Mutating an antibody Fv against the flagellar assembly factor FliW

The starting design is an antibody Fv seated on a loop-rich face of FliW, a flagellar assembly factor from Bacillaceae. All structures and binding outcomes here are computed by a model rather than measured.

Target: MIIHTKFEETIEVDEKDIIHFEQGLPGFEDEKNFVLIPMEGTPFSTLQSVSTRELAFFTTNPFLFFKEYDFEIIKSVQEYLRIKDVSDVMIQVILTIHEPLEKSTANLQAPLVINYKENLAKQVVLLDTTYGTRHELNESNLMGQEG

Starting design: VH: EVQLVESGGGLVQPGGSLRLSCAASGFTFSSYAMNWVRQAPGKGLEWVGEIRVEFLSYTTHYAESVKGRFTISRDDSKNSLYLQMNSLKTEDTAVYYCAREKYSFFPANTPGQPENPWGQGTTVTVSS VL: DIVMTQTPLSLSVTPGQPASISCKSSQSFAFRISAMFINWVLQKPGQSPQRLIYELSKRDSGVPDRFSGSGSGTDFTLKISRVEAEDVGVYYCMQTWKGWTFGQGTKLEIK

Modelled complex:
Amino acid sequence: MIIHTKFEETIEVDEKDIIHFEQGLPGFEDEKNFVLIPMEGTPFSTLQSVSTRELAFFTTNPFLFFKEYDFEIIKSVQEYLRIKDVSDVMIQVILTIHEPLEKSTANLQAPLVINYKENLAKQVVLLDTTYGTRHELNESNLMGQEG
Amino acid sequence: EVQLVESGGGLVQPGGSLRLSCAASGFTFSSYAMNWVRQAPGKGLEWVGEIRVEFLSYTTHYAESVKGRFTISRDDSKNSLYLQMNSLKTEDTAVYYCAREKYSFFPANTPGQPENPWGQGTTVTVSS
Amino acid sequence: DIVMTQTPLSLSVTPGQPASISCKSSQSFAFRISAMFINWVLQKPGQSPQRLIYELSKRDSGVPDRFSGSGSGTDFTLKISRVEAEDVGVYYCMQTWKGWTFGQGTKLEIK
């Protein structure tokens, strides 16, 4: 099928690649169908609404930038997303883009948990965590770089 | 075709220094974090450290056994990875491999795993 | 540091028979995202290491479906449903979440 995107005119997608957010996203609860479009040559993607051209979110794989990022997928989320094995899961996080790009921030408190075999997803708000909503992509910012 | 070729191994005395190189070809070197792994004679694999890509400020991480003595660097314009080894010990005797780590996650789910192929290795012997 | 402990350290198998290699981690990965960082590496005699299984259970390109990875919590397993002569080598489990940590290796030999 062909969809209209926020950043390009159109793309062709297989219906099997459409990701269903049964509860939508916070603030966009009526938007239930998205496609994840990689930005070639970068670690970033866009999460594009199938039905609303102007609705798209920048995302990335948090493990590229935050190697120790971890959380438990609690049982209610496992059952909701029909997760049988942790290897069925893809994780994305929504970004807020800034200049320069390494100053962009990631929402590590509310990952997108995607069962890519069932094409079911949910934005999960982590409870009792030290992760925040604005972690800078520049992981060396606080380390006192070794060089 | 992807190739990684280590060089610079040799015989060195304890307390000495040696610099290893890994020449990369057949892929976009600047898109990959790079790792060094070593294998002592008759022993298993041991991670030495990593260096990240430019977007991540070329940050480095090291195994505790080499921290403070070894320095990983890279030159993306030369498609080359380096390992500077100082204050060498007999325990550093090993074959040293370079391996790339996938930087771009899409379509892969997680970064951090080694990508095939690895280099062929270069031998470092630290002996009196 | 996460420690990965393999058993057995050596395994001698008749061709056509199954083989199983266990790996225990010092830290539990039970339904944590970090379990996705469990891999298996093979080093054939005289060769460099090569990745075999990634993300706990996914086979690398060209790996036959007789190889399977599984596990949860602290216990991870590589199974070979029918061992062939080409399978000889040393198998390492590894985690890639906090640096890379390898198990001690399991040497697979043909009887």

Binder residues carry HC (heavy chain) or LC (light chain) and are numbered sequentially along each chain; unlabelled residues are the target's. The heavy chain covers F63, L64 and F65 and forms salt bridges to K67. The light chain's CDR1 pairs backbone to backbone with F71 and I73 and engages D70. Each candidate is built on the best design so far, the incumbent.

1. HC takes T to D at position 59, N to R at 109 and P to N at 111, and LC takes F to I at 31. HC T59 only grazes the target, HC N109 hydrogen-bonds to N61, HC P111 rests on F63 and L64, and LC F31 meets I73 and Q78. The candidate is less likely to bind, by the model. Its placement is too uncertain to assign a cause.

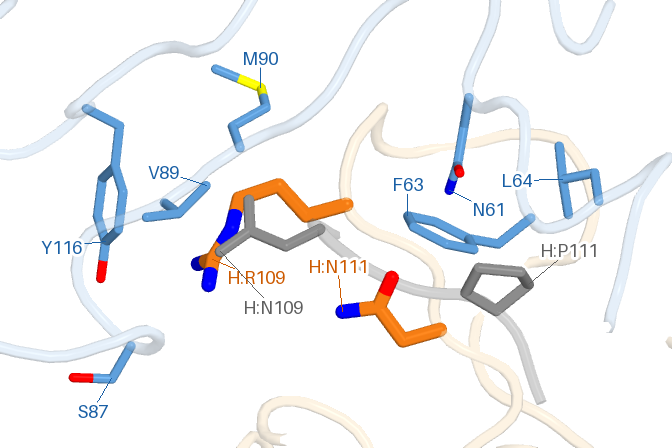
HC N to R at 109 and P to N at 111, with old side chains gray, new ones orange, and target residues including N61, F63 and L64 blue. These views use one predicted model apiece and draw its polar contacts as dashes; the text follows the consensus of the predictions, so the two can differ.

2. HC L to M at position 56 and F to H at 105 replace residues lying against F65 and L64, respectively. Predicted binding is about unchanged, and the incumbent stays. HC M56 reaches both L64 and F65, while HC H105 finds no stable partner, so gain and loss may cancel.

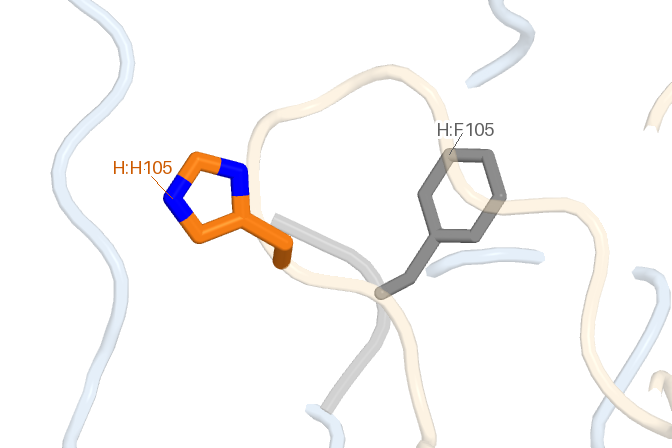
HC F to H at 105, with the old binder superposed on the new pose.

3. The mutations are HC E to A at position 50, F to L at 55 and N to F at 109, plus LC S to Y at 34. In order, the originals pair with K67, cover F44, F65 and L101, bond to N61, and bond to D70. A far weaker binder is expected. No reliable pose emerges, though deleting a salt bridge while enlarging hydrogen-bonding residues is plausibly costly.

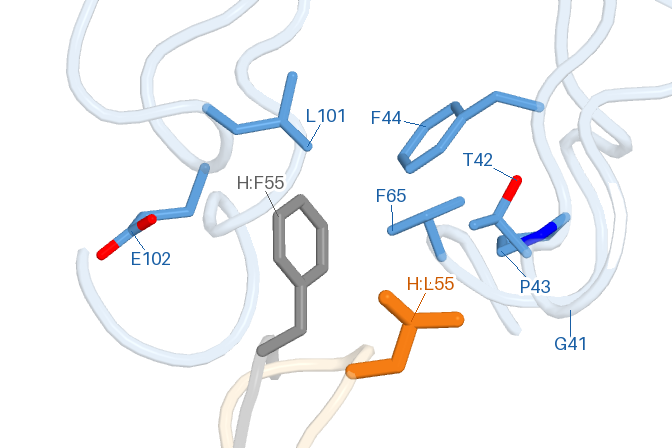
HC F to L at 55, near target F44, F65 and L101.

4. HC F to Y at position 105 and LC M to L at 36 alter contacts with L64 and V86. By the model, this candidate is more likely to bind, and it becomes the incumbent. HC Y105 lies on P43, LC L36 spans V86 and S87, and HC S57 gains a hydrogen bond to N141. Either mutation could be improving the fit.

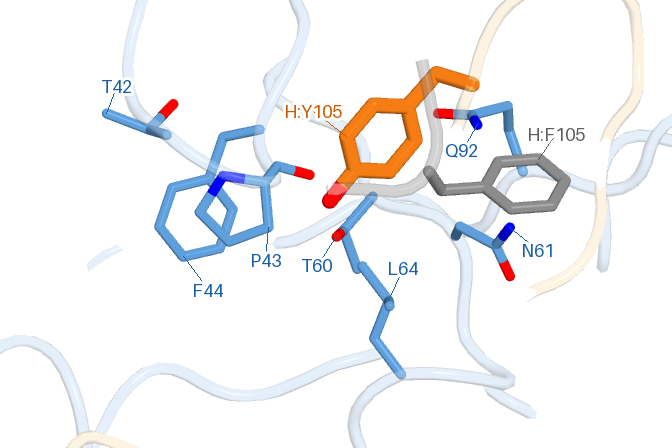
HC F to Y at 105, near target P43 and L64.

5. LC takes L to Y at position 36, which sits on V86 and S87, and K to F at 58, which hydrogen-bonds to Y116. Binding becomes far less likely, by the model. There is no dependable structure to inspect, but phenylalanine cannot make lysine's hydrogen bond, and tyrosine may crowd V86.

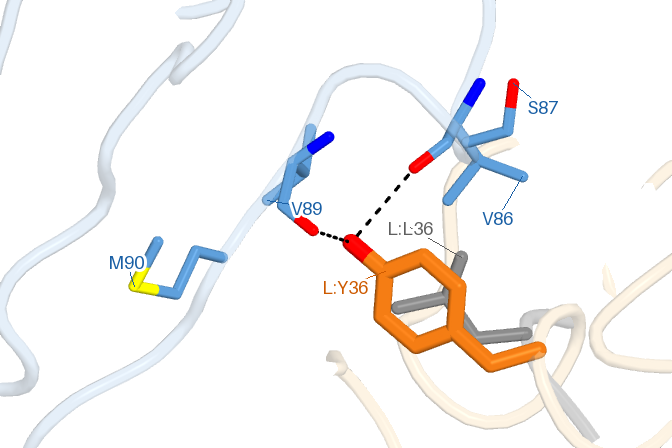
LC L to Y at 36, beside target V86 and S87.

6. HC F to L at position 55 removes a ring from F65 and L101, and HC N to I at 109 changes a residue whose backbone bonds to N61. The result is expected to be a weaker binder. HC L55 trades L101 for P43, while HC I109 keeps the backbone bond. Either the lost ring or the lost amide could matter.

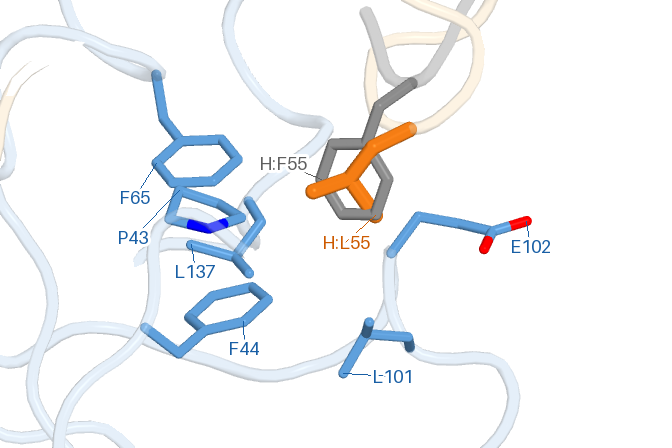
HC F to L at 55, among target P43, F65 and L101.

7. HC R to H at position 52 and A to S at 108 accompany LC L to I at 36 and K to L at 58. HC R52 bonds to the L64 backbone, HC A108 touches M90 and Y116, LC L36 covers V86 and S87, and LC K58 bonds to Y116. The model makes this candidate less likely to bind. Both new HC residues merely brush the target, LC I36 keeps V86, and LC L58 moves to S87. The lost hydrogen bonds probably contribute.

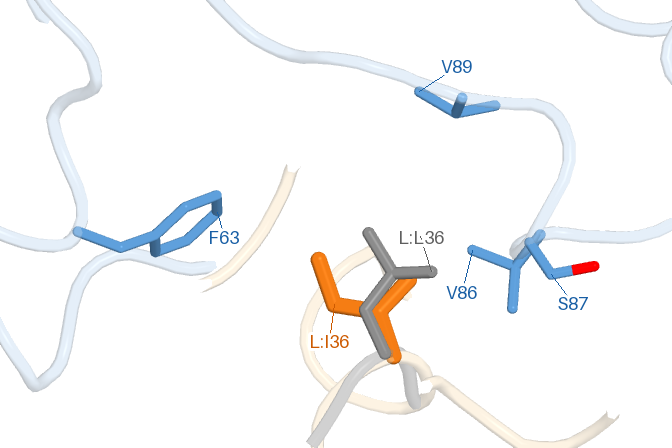
LC L to I at 36, near target V86 and S87.

8. HC F to L at position 55, on F65 and L101, now comes with LC S to K at 34, a hydrogen-bond partner of D70. Binding is about as likely as before, by the model, so neither is kept. HC L55 again meets P43 and F65, and LC K34 lies along D70, retaining its backbone bond. This points toward HC I109 as the liability in candidate 6, unless the lysine compensates here.

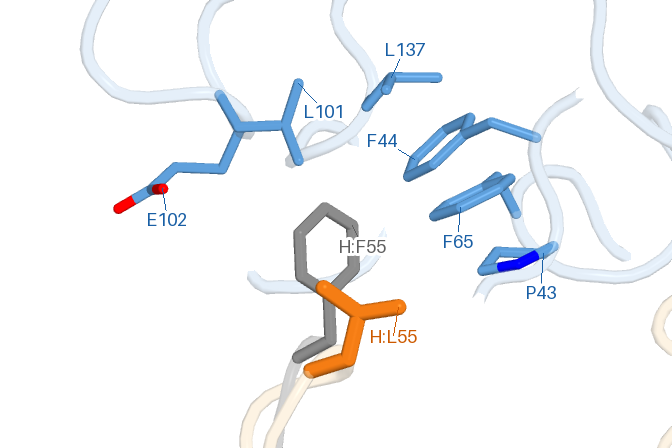
HC F to L at 55, facing target P43, F65 and L101.

9. HC takes R to F at position 52, Y to L at 105 and N to S at 109, with LC L to V at 36. The old residues contact the L64 backbone, P43, N61, and V86 with S87, respectively. We expect a weaker binder. HC F52 leans on K67, HC L105 on T42 and P43, and LC V36 on V86. Hydrogen bonds disappear at HC 52 and 109, a plausible cost.

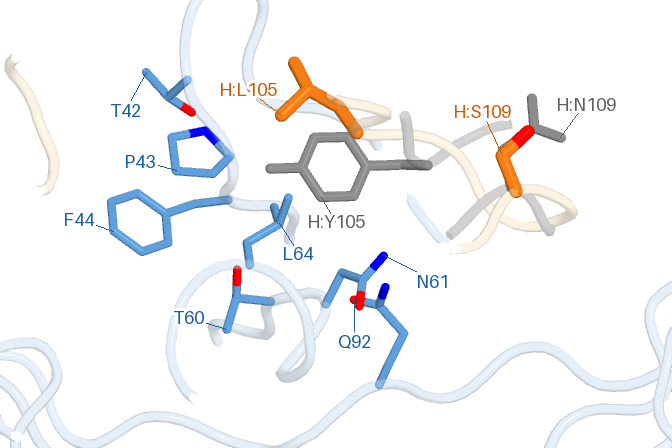
HC Y to L at 105 and N to S at 109, near target P43, N61 and L64.

10. HC P to Q at position 111 changes a contact with F63 and L64, and LC I to L at 33 changes the residue nestled among F63, F71, I73 and I91. This candidate is less likely to bind, by the model. Both keep their partners, although HC N109 shifts from N61 toward V89, M90 and I91. Losing proline may loosen the loop, or leucine may fit less well.

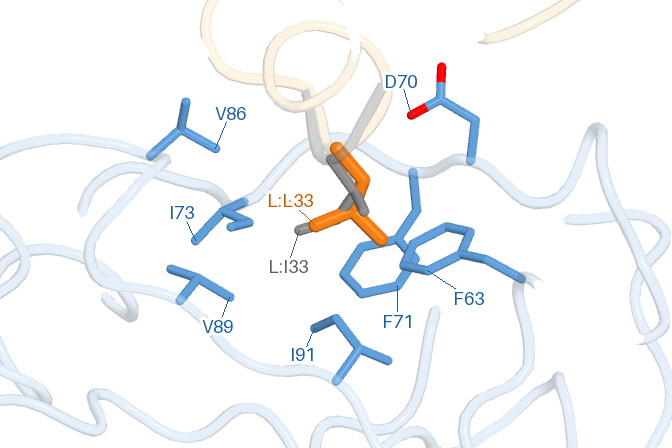
LC I to L at 33, among target F63, F71, I73 and I91.

11. HC A to Q at position 108 and LC A to I at 35 enlarge alanines, the first against M90 and Y116, the second just reaching V86. Expected binding stays level, and the incumbent stands. LC I35 settles on V86 while HC Q108 loosens its contacts, perhaps an even trade.

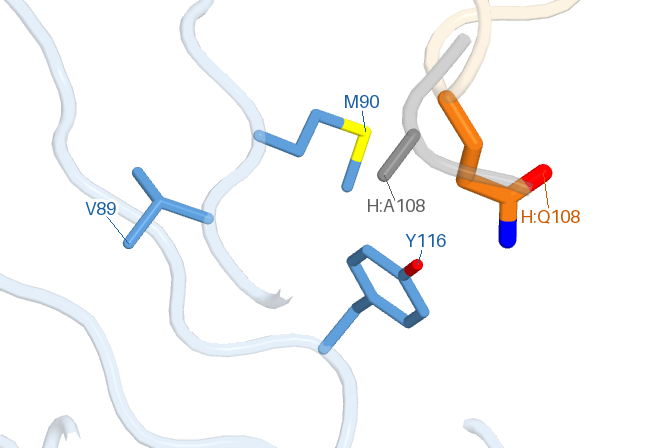
HC A to Q at 108, beside target M90 and Y116.

12. HC L to I at position 56 and N to L at 109 join LC F to I at 31 and L to K at 36. The originals meet F65, N61, I73 with Q78, and V86 with S87, respectively. The prediction is a weaker binder. Most of those contacts survive, and LC K36 bonds to the V89 backbone. Partly burying its charge may be costly, but the contacts give no clear explanation.

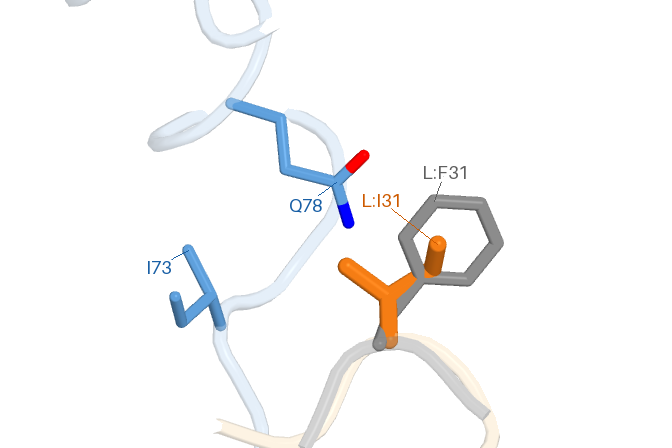
LC F to I at 31, with target I73 and Q78.

13. LC takes I to V at position 33, in the hydrophobic pocket around F71, and L to I at 56, which skims D85 and V86. This one is expected to be a stronger binder and becomes the incumbent. LC V33 keeps the pocket contacts and backbone bonds and also presses against D70, while LC I56 stays peripheral. Valine may seat the loop better, though its effect is not isolated.

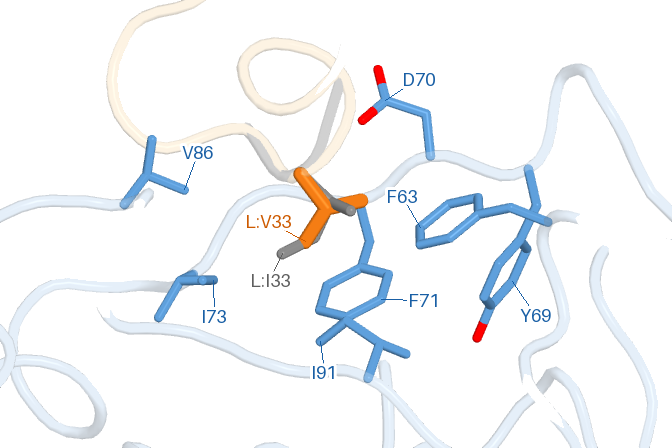
LC I to V at 33, among target F63, D70, F71 and I73.

14. HC Y to R at position 103 and F to L at 106 take rings off L64 and P38. The model finds binding about equally likely, so the incumbent remains. Neither replacement holds a lasting contact, suggesting that these rings contribute little here.

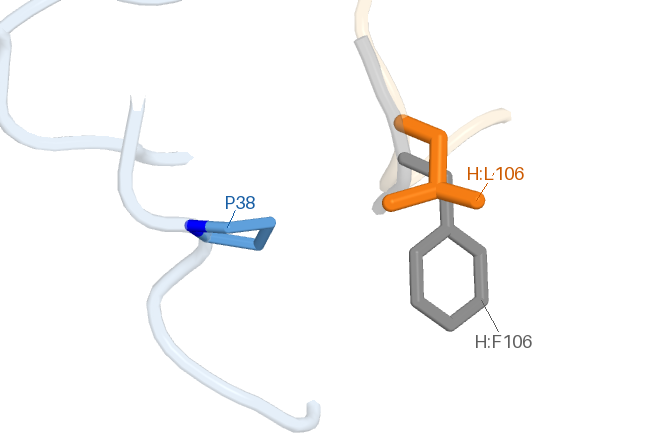
HC F to L at 106, near target P38.

15. HC F to N at position 106 replaces the ring on P38, and HC G to S at 112 adds a side chain at the edge of K67. Binding is more likely, by the model, and both mutations carry forward. HC N106 has no stable partner, but HC S112 hydrogen-bonds to K67, and HC F55 and HC L56 pack more broadly. The added bond is a plausible source of the gain.

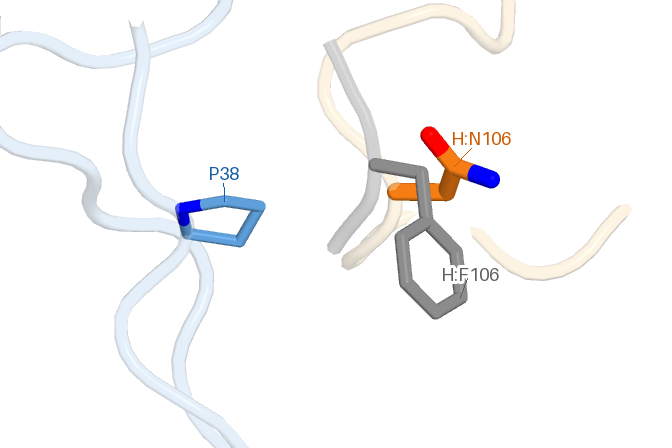
HC F to N at 106, near target P38.

16. LC R to N at position 32 replaces the salt-bridge partner of D70, and LC I to F at 56 enlarges a residue skimming D85 and V86. A weaker binder is expected. LC N32 hydrogen-bonds to D70 and LC F56 rests on D85 and V86, but these apparently cannot make up for the lost charge pair.

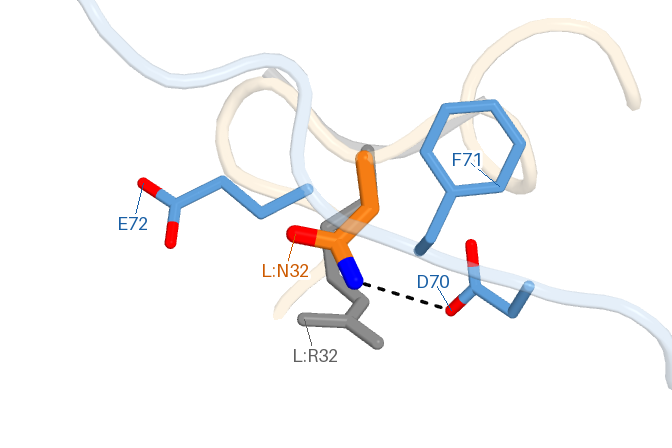
LC R to N at 32, beside target D70, F71 and E72.

17. HC takes Y to F at position 105, N to F at 106 and P to R at 114, with LC W to F at 97. HC Y105 covers G41 through P43 and L64, while HC N106 and HC P114 lack steady partners. LC W97 lies on E68 and D70 and bonds to the K67 and Y69 backbone. The candidate is more likely to bind, by the model, and becomes the incumbent. HC F105 now meets P43, L64 and F65, HC F106 covers G41 through P43, LC F97 lies along E68 through D70, and HC R114 stays free. Broader aromatic packing may outweigh the lost hydrogen bonds.

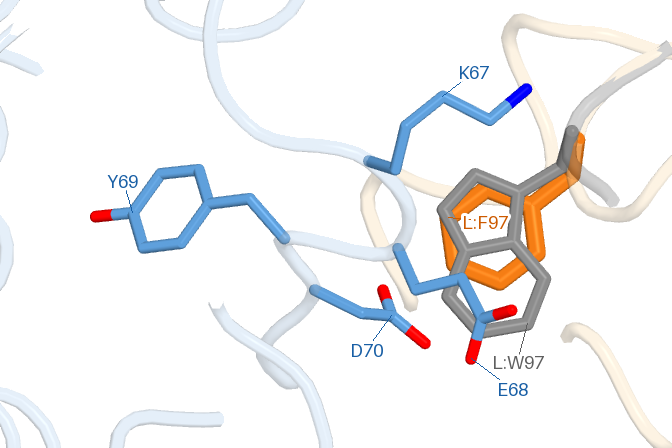
LC W to F at 97, alongside target K67, E68, Y69 and D70.

Candidate 17 is the best overall, expected to be a far stronger binder than the start. It differs by HC S112 and HC R114 and by LC V33, LC L36, LC I56 and LC F97, since HC 105 and 106 have returned to phenylalanine.

Final design: VH: EVQLVESGGGLVQPGGSLRLSCAASGFTFSSYAMNWVRQAPGKGLEWVGEIRVEFLSYTTHYAESVKGRFTISRDDSKNSLYLQMNSLKTEDTAVYYCAREKYSFFPANTPSQRENPWGQGTTVTVSS VL: DIVMTQTPLSLSVTPGQPASISCKSSQSFAFRVSALFINWVLQKPGQSPQRLIYEISKRDSGVPDRFSGSGSGTDFTLKISRVEAEDVGVYYCMQTFKGWTFGQGTKLEIK

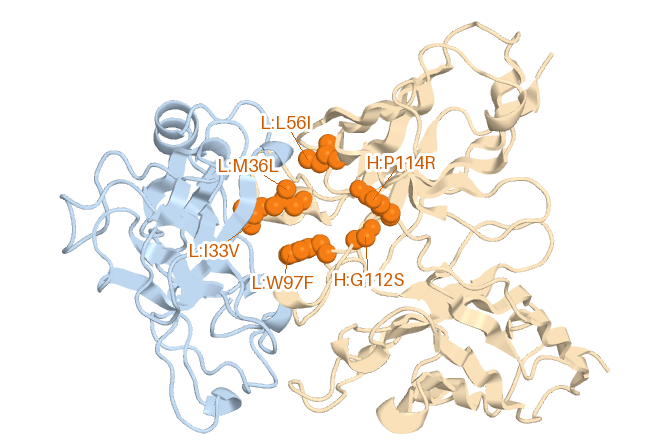
The final complex, with FliW pale blue, the binder pale orange, and side chains that differ from the start as orange spheres.

The predictions favor a light-chain loop paired with the backbone of F71 and I73, with compact valine at LC 33 in the hydrophobic pocket and arginine at LC 32 against D70. Leucine at LC 36 suits V86, and lysine at LC 58 suits Y116. They also favor hydrophobic side chains at HC 55, 56 and 105 around F65, arginine at HC 52 for the nearby backbone, and an acidic partner for K67 at HC 50. Serine at HC 112 may help, while HC 106 tolerates variety.

The changes to avoid are stripping those polar contacts, putting a ring or a charge at LC 36, and replacing HC N109 or HC P111. Each accompanies weaker predicted binding, though always alongside other mutations.